Interviewer: The target is a carrier domain-containing protein from Bacillales.

Target sequence: MREKLLELVLKTIDEFNIAYQQKLPLEKGEETPLYGKDGVVDSLGLVSLIVMIEQAIEDEWEVSLILADERALSQKTSPFLNVSLLVNYINSLMDEEIPVWTDRSL

Starting binder: SRAQRAMHVGALEAMKGRAIREIRRHSTLEGQLYVVKQLRPTEKFIFGLLYGKPDPEAVEIARDEQVKFLRFIDALEREVRRKFAQ

The two are predicted to dock like this:
Amino acid sequence: MREKLLELVLKTIDEFNIAYQQKLPLEKGEETPLYGKDGVVDSLGLVSLIVMIEQAIEDEWEVSLILADERALSQKTSPFLNVSLLVNYINSLMDEEIPVWTDRSL
Amino acid sequence: SRAQRAMHVGALEAMKGRAIREIRRHSTLEGQLYVVKQLRPTEKFIFGLLYGKPDPEAVEIARDEQVKFLRFIDALEREVRRKFAQ
Repeated sequence: MREKLLELVLKTIDEFNIAYQQKLPLEKGEETPLYGKDGVVDSLGLVSLIVMIEQAIEDEWEVSLILADERALSQKTSPFLNVSLLVNYINSLMDEEIPVWTDRSL
Repeated sequence: SRAQRAMHVGALEAMKGRAIREIRRHSTLEGQLYVVKQLRPTEKFIFGLLYGKPDPEAVEIARDEQVKFLRFIDALEREVRRKFAQ
């Protein structure tokens, strides 16, 4: 699961770079900085990227996961600092959103 | 800058479009209102980031866009309720 999330996020960053003429350094893999102290994107770039990632997750797993949520900003460590932290955060939310139909309750 | 403004407007329009599409996946009033309700945490995320690192030009743009986005949420709720009132 985490490996698939990482692959999806990196693919989405590649699309983001093309669509918005950004240069997030994908050669760094999951160490790719995003937003914050060493980050490459500003607030507007972060919002745009997060929206694209939310869409990519919905397209792949049909889950309407919301990452652009003010509760993410209240985390002890910002999940938006780099790709690794973002993937970890998404993975924790996916564990909470694991399909209810898998549990037979839905 | 105009490029940054265009990127921001694009992201907001994408969120509006996705909300409209997600509403269409729900057949009940409660389901559609849930989608509308989830736009509030998203609004706080977007504009909380913009105001947390103040650039005077960015703040001015954000204030106008925030008003528009809040009006969109209100209009969307009214439309959902109107549809089910019939």

Designer: Every structure and effect on binding described here comes from computation rather than experiment.

Interviewer: The first round makes binder mutations M7S and H8W. M7 touches the target's Y20 and S48, and H8 its L44. Is this a better binder than the starting design?

Designer: No, it is predicted to be poorer. The model cannot place it reliably, so there are no new contacts to explain why. The start remains the parent, the best design so far, on which the next round builds.

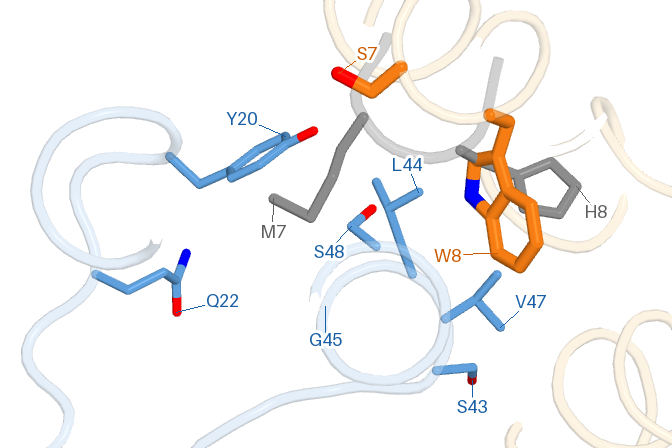
M7S and H8W near target Y20, L44 and S48, with old side chains gray, new ones orange and target residues blue. Here and below, any dashes link polar atoms that lie close in one sampled model; only those that persist from model to model count as bonds in the text.

Interviewer: Binder Q4 hydrogen-bonds to target D42 and touches L44, while binder Q38 rests on target I66. Do Q4I and Q38E reduce affinity?

Designer: Yes, predicted affinity falls. No trustworthy pose emerges. Isoleucine cannot form glutamine's side-chain hydrogen bond, but either mutation could be responsible.

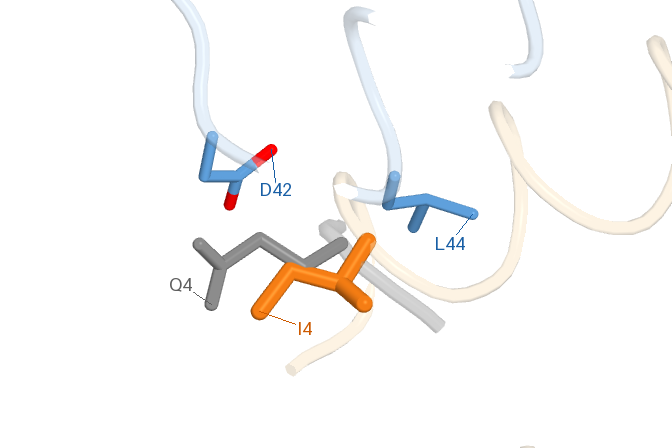
Q4I beside target D42 and L44.

Interviewer: Binder A14 grazes target V51, and binder F45 lies against target A68, D69, E70, L73 and F80. Would you expect A14N with F45I to destabilise the complex?

Designer: Yes, it is likely destabilised. The pose is uncertain, so losing the ring's broad packing surface is only a possible cause.

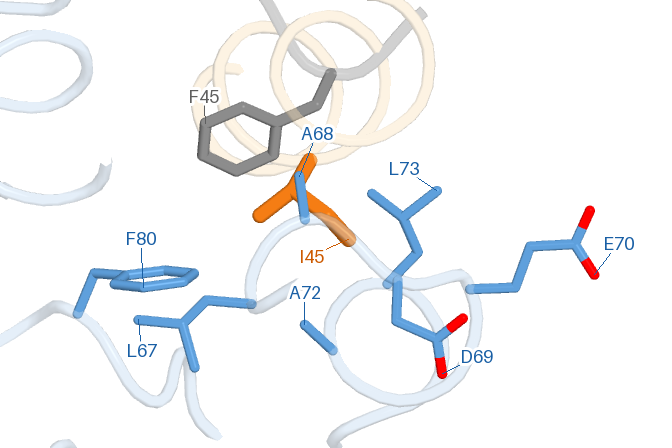
F45I among target A68, D69, E70, L73 and F80.

Interviewer: Suppose I introduce M7Q and F45L, replacing the methionine on target Y20 and the ring on target L73 and F80. What happens to binding?

Designer: Predicted binding decreases, again without a dependable pose. Both mutations remove nonpolar surface, which may matter, but their effects cannot be separated.

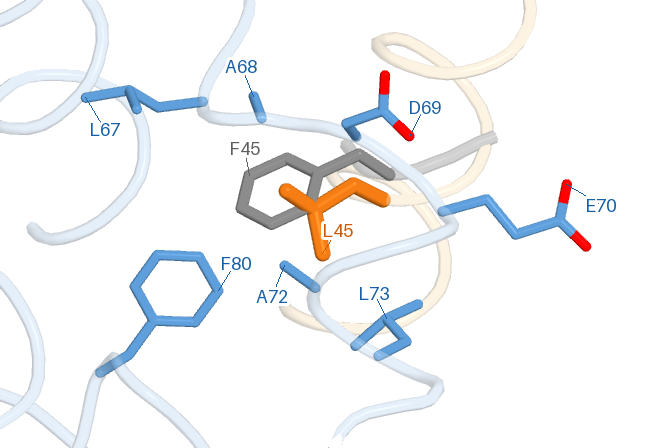
F45L with target A68, L73 and F80.

Interviewer: Binder P41, in helix 2, shares a backbone hydrogen bond with target E70, and the binder's loop residue K53 brushes target Y35. Would you keep P41S with K53D, or drop it?

Designer: Keep it; predicted binding improves, and this becomes the parent. S41 hydrogen-bonds to target D69 and the E70 backbone. D53 bonds to both side chain and backbone of target S43. Together these bonds seem to outweigh placing D53 near the target's negative D42.

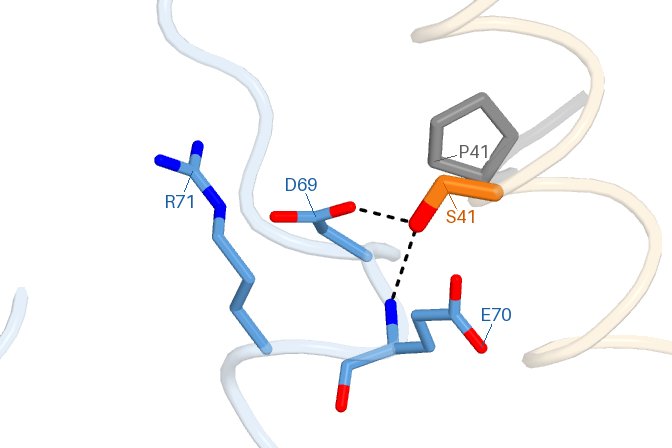
P41S beside target D69, E70 and R71.

Interviewer: Binder Q4 touches target L44. Binder R18 forms a salt bridge with target E54 and a hydrogen bond to the L65 backbone. Is Q4L with R18K favourable or unfavourable?

Designer: Neither; it looks neutral in the prediction, so the parent stays. L4 still touches target L44, while K18 keeps both polar interactions and lies along target S64 and I66. Each replacement appears to do its predecessor's job.

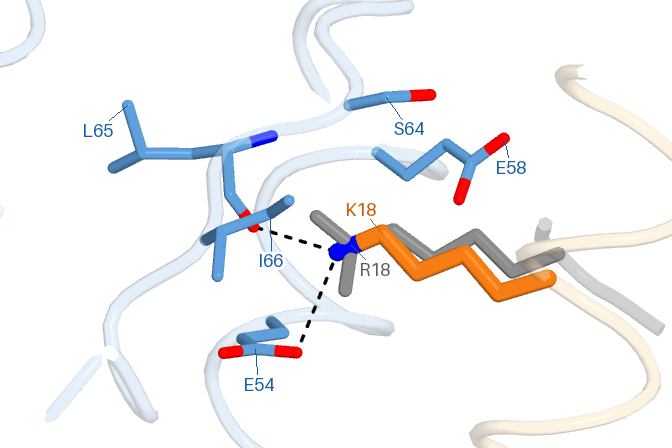
R18K with target E54, S64, L65 and I66.

Interviewer: Binder T42 hydrogen-bonds to the backbone of target A68, and binder D53 to target S43. Does T42V with D53R make a better binder than the parent?

Designer: No, a poorer one is predicted. V42 and parts of the binder's first helix now meet target W101, but valine lacks the hydroxyl for the A68 bond, and R53 hardly reaches target S43. The added packing probably cannot repay the lost hydrogen bonds.

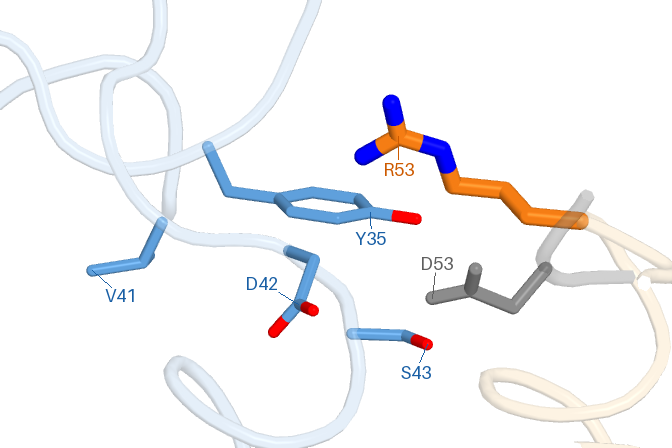
D53R near target Y35, D42 and S43.

Interviewer: In the binder's first helix, H8 rests on target L44 and R25 hydrogen-bonds to target S64. Do H8L and R25K reduce affinity?

Designer: No, they raise predicted affinity greatly, and both are carried forward. L8 sits on target L44, while K25 has no lasting contact. Binder M7 also gains target F16 and G45. Leucine plausibly suits the nonpolar L44 better than histidine does, though neither mutation is tested alone.

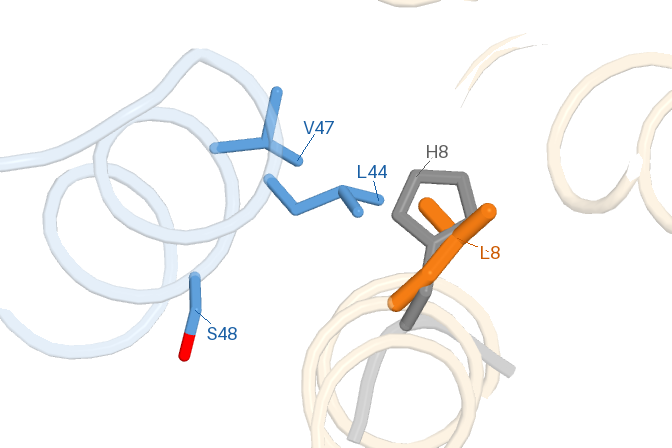
H8L beside target L44, V47 and S48.

Interviewer: Binder F45 covers target A68, D69, L73 and F80, and binder D53 holds target S43. Would you expect F45L with D53Y to destabilise the complex?

Designer: Yes, the predicted loss is large. L45 falls short of target F80, and Y53 only skims S43. Binder L49 also loses target Y35 and L46. Both the nonpolar packing and the loop's hydrogen bonding appear to suffer.

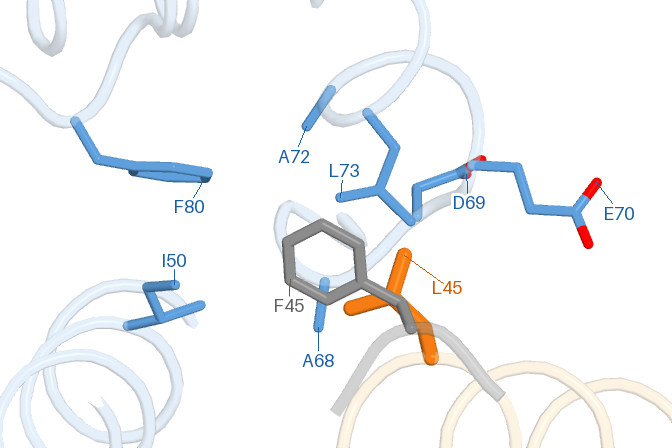
F45L among target A68, D69, L73 and F80.

Interviewer: Binder R18 pairs with target E54, while A75, in the binder's third helix, has no stable target contact. What happens with R18K and A75E?

Designer: Predicted binding stays put, and so does the parent. K18 keeps the salt bridge and adds target S64 and the L65 backbone, while E75 remains out of contact. Retaining the positive charge at 18 may be enough.

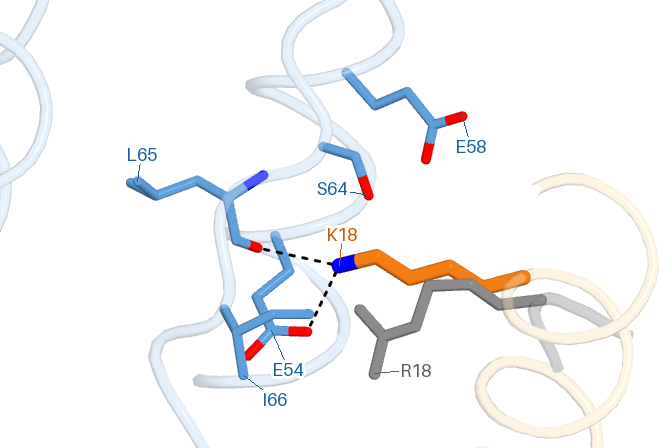
R18K near target E54, S64 and L65.

Interviewer: Binder A11 touches target V51, and binder I46 touches target V47 and A68. Would you keep A11I with I46F?

Designer: Drop it; predicted binding suffers badly. I11 meets target V47 and S48, and F46 adds target I50 and V51, but binder M7 loses target F16, G45 and S48. The larger side chains may crowd the interface and displace helix 1, so extra local contact need not help.

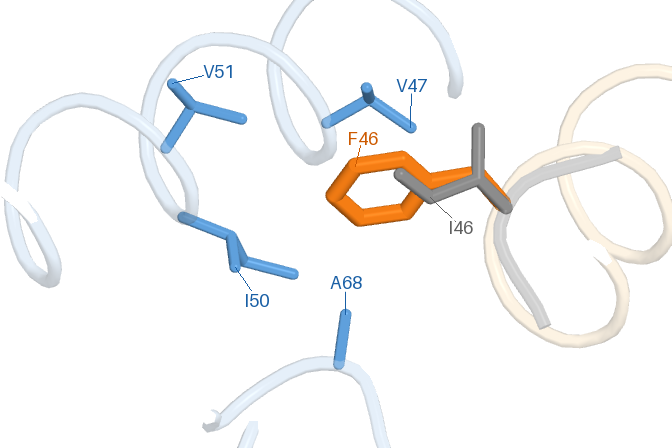
I46F among target V47, I50, V51 and A68.

Interviewer: Binder E22 hydrogen-bonds to target S64, near the like-charged E58. Binder L49 leans on target Y35 and L46. Is E22Y with L49Q favourable or unfavourable?

Designer: Unfavourable, by prediction. Y22 hydrogen-bonds to target E58 and S64 and reaches W101 and T102, yet Q49 makes only glancing contacts. Losing leucine from a nonpolar patch may cost more than the tyrosine offers.

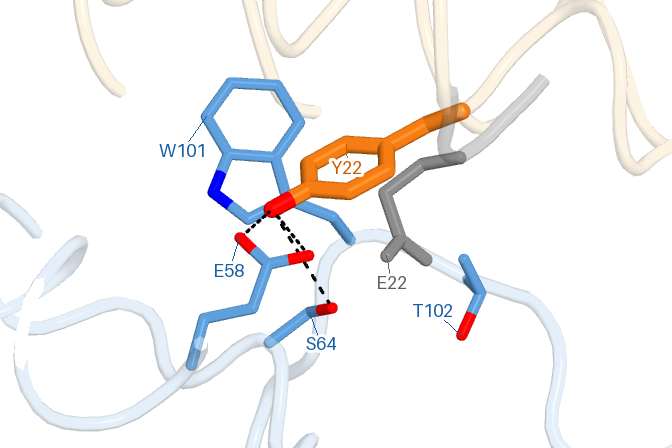
E22Y with target E58, S64, W101 and T102.

Interviewer: Binder F45 reaches target L73 and F80, and binder L50 lies across target S43, L44 and V47. Is the version with F45L and L50H a better binder?

Designer: No, it is predicted to be far poorer. L45 again misses target F80. H50 keeps leucine's neighbours but puts a polar ring against target L44 and V47, probably a worse match. Either could drive the loss.

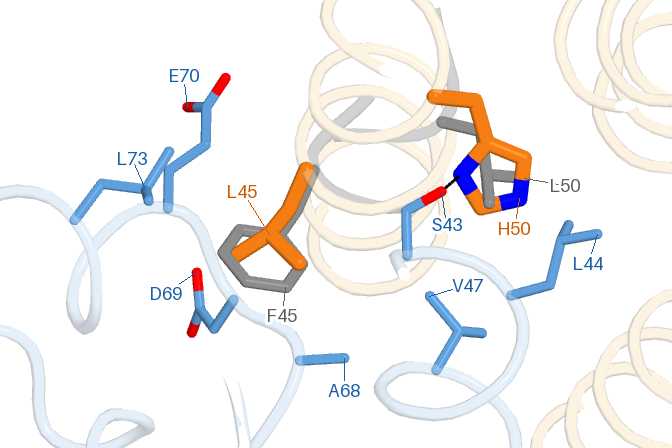
F45L and L50H with target L44, V47, A68 and L73.

Interviewer: Binder I46 sits against target V47 and A68, and binder D53 bonds to target S43. Do I46K and D53V reduce affinity?

Designer: Yes, computed affinity drops sharply. K46 gains a salt bridge to target E54 but runs past nonpolar V47 and V51, where its charge may be partly stripped of water. V53 touches target S43 without the hydrogen bonds, another plausible cost.

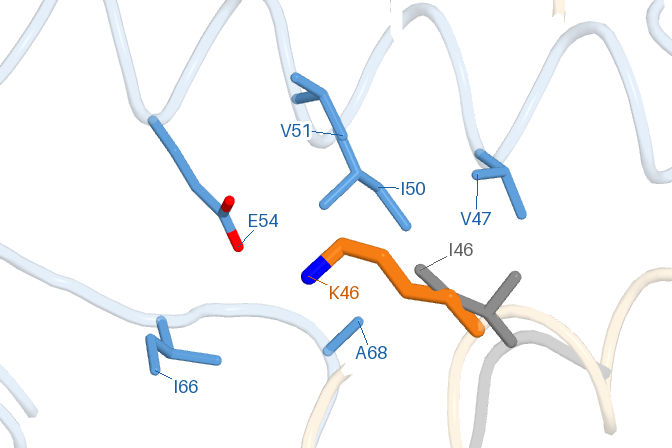
I46K near target V47, V51, E54 and A68.

Interviewer: Binder M7 nestles among target F16, Y20, L44, G45 and S48, and binder S41 bonds to target D69. Would you expect M7H with S41W to destabilise the complex?

Designer: Yes, that is the prediction. H7 retains only target Y20, and W41 rests on target E70 without the D69 bond. Flexible methionine and small, polar serine probably fit these sites better than rigid rings.

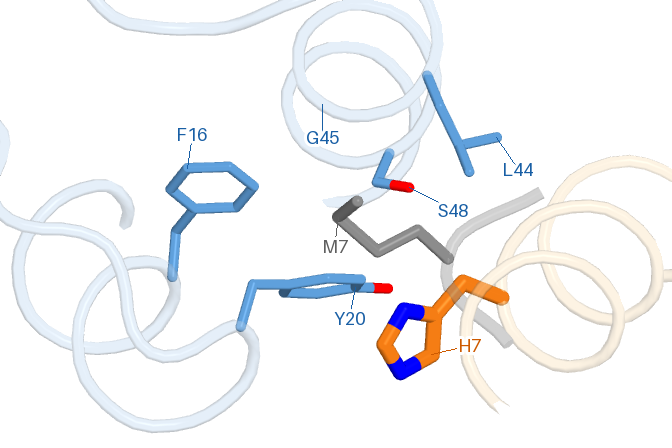
M7H among target F16, Y20, L44 and S48.

Interviewer: Binder R18 pairs with target E54, and A58, in the binder's third helix, touches target L44. What happens if I introduce R18K and A58L?

Designer: Predicted binding increases, making this the parent. K18 keeps the salt bridge and contacts target S64 and the L65 backbone, while L58 offers target L44 a larger nonpolar surface. The earlier R18K pairs look neutral, which points toward A58L without isolating it.

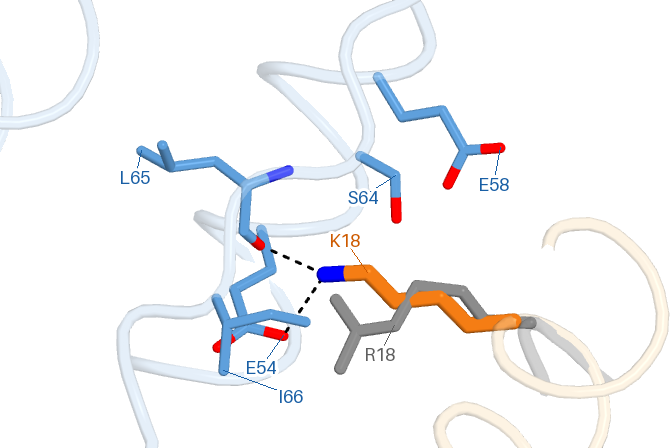
R18K beside target E54, S64 and L65.

Interviewer: Binder L49 contacts target Y35, S43 and L46, and binder L50 contacts target S43 and L44. Would you keep L49A with L50A?

Designer: Drop it; modelled binding suffers greatly. A49 makes a backbone hydrogen bond to target S43, but the packing at both positions is largely gone. Alanine seems too short to cover this surface.

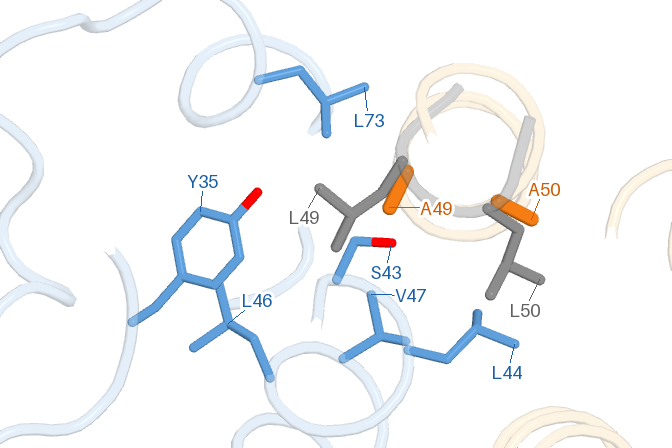
L49A and L50A with target Y35, S43, L44 and L46.

Interviewer: Binder R21 hydrogen-bonds to target Q55 and forms a salt bridge with E58. Binder I46 touches target V47. Is R21Y with I46L favourable or unfavourable?

Designer: It is predicted to be unfavourable. Y21 rests on target E58 with neither polar interaction. L46 touches target V47 and A68, but binder S41 loses its hydrogen bonds. The missing charge, a shift in helix 2, or both could be responsible.

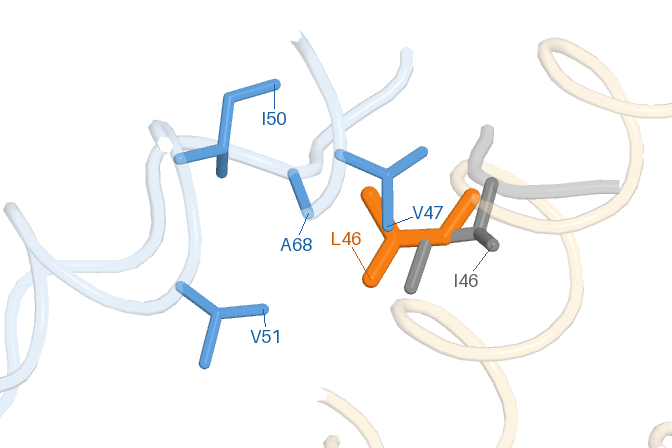
I46L among target V47, I50, V51 and A68.

Interviewer: Binder K18 engages target E54, S64 and L65, and binder L50 rests on target S43 and L44. Does K18L with L50F make a better binder?

Designer: No, a much poorer one is predicted. L18 loses the salt bridge and the hydrogen bond, while F50 keeps its neighbours and adds target V47. Losing the charge pair is a likely cost, though the ring's bulk may contribute.

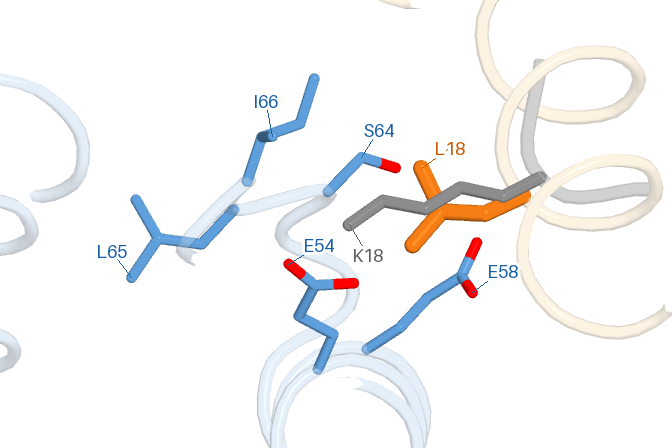
K18L near target E54, E58, S64 and L65.

Interviewer: Which design is best overall?

Designer: The one carrying H8L, R18K, R25K, P41S, K53D and A58L. Its modelled interface is confident, and it is predicted to bind far better than the start.

Final binder: SRAQRAMLVGALEAMKGKAIREIRKHSTLEGQLYVVKQLRSTEKFIFGLLYGDPDPELVEIARDEQVKFLRFIDALEREVRRKFAQ

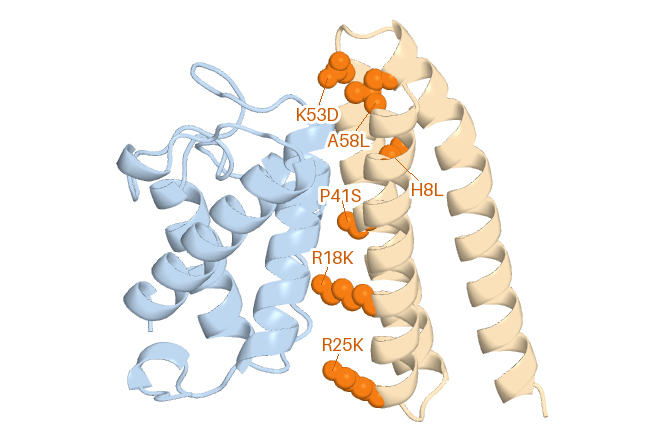
The final complex, with the target pale blue, the binder pale orange and side chains that differ from the start as orange spheres.

Interviewer: What does this target want from a binder?

Designer: The mutations come in pairs, so individual preferences are inferences. The predictions favour nonpolar cover around target L44, supplied by binder M7, L8, L50 and L58, with binder L49 on target Y35 and L46. They also favour phenylalanine at binder 45, reaching target L73 and F80, and modest bulk at binder A11 and I46, facing target V51 and V47.

Around that core, they favour short hydrogen-bonding side chains: binder S41 for target D69 and E70, T42 for the target's A68 backbone, and D53 for its S43. Target E54 and E58 suit positive partners, lysine or arginine at binder 18 and arginine at 21.

The predictions argue against shrinking binder F45, L49 and L50, enlarging binder 11 and 46 together, putting polar groups on the nonpolar patches, and trading hydrogen bonds or salt bridges for extra packing.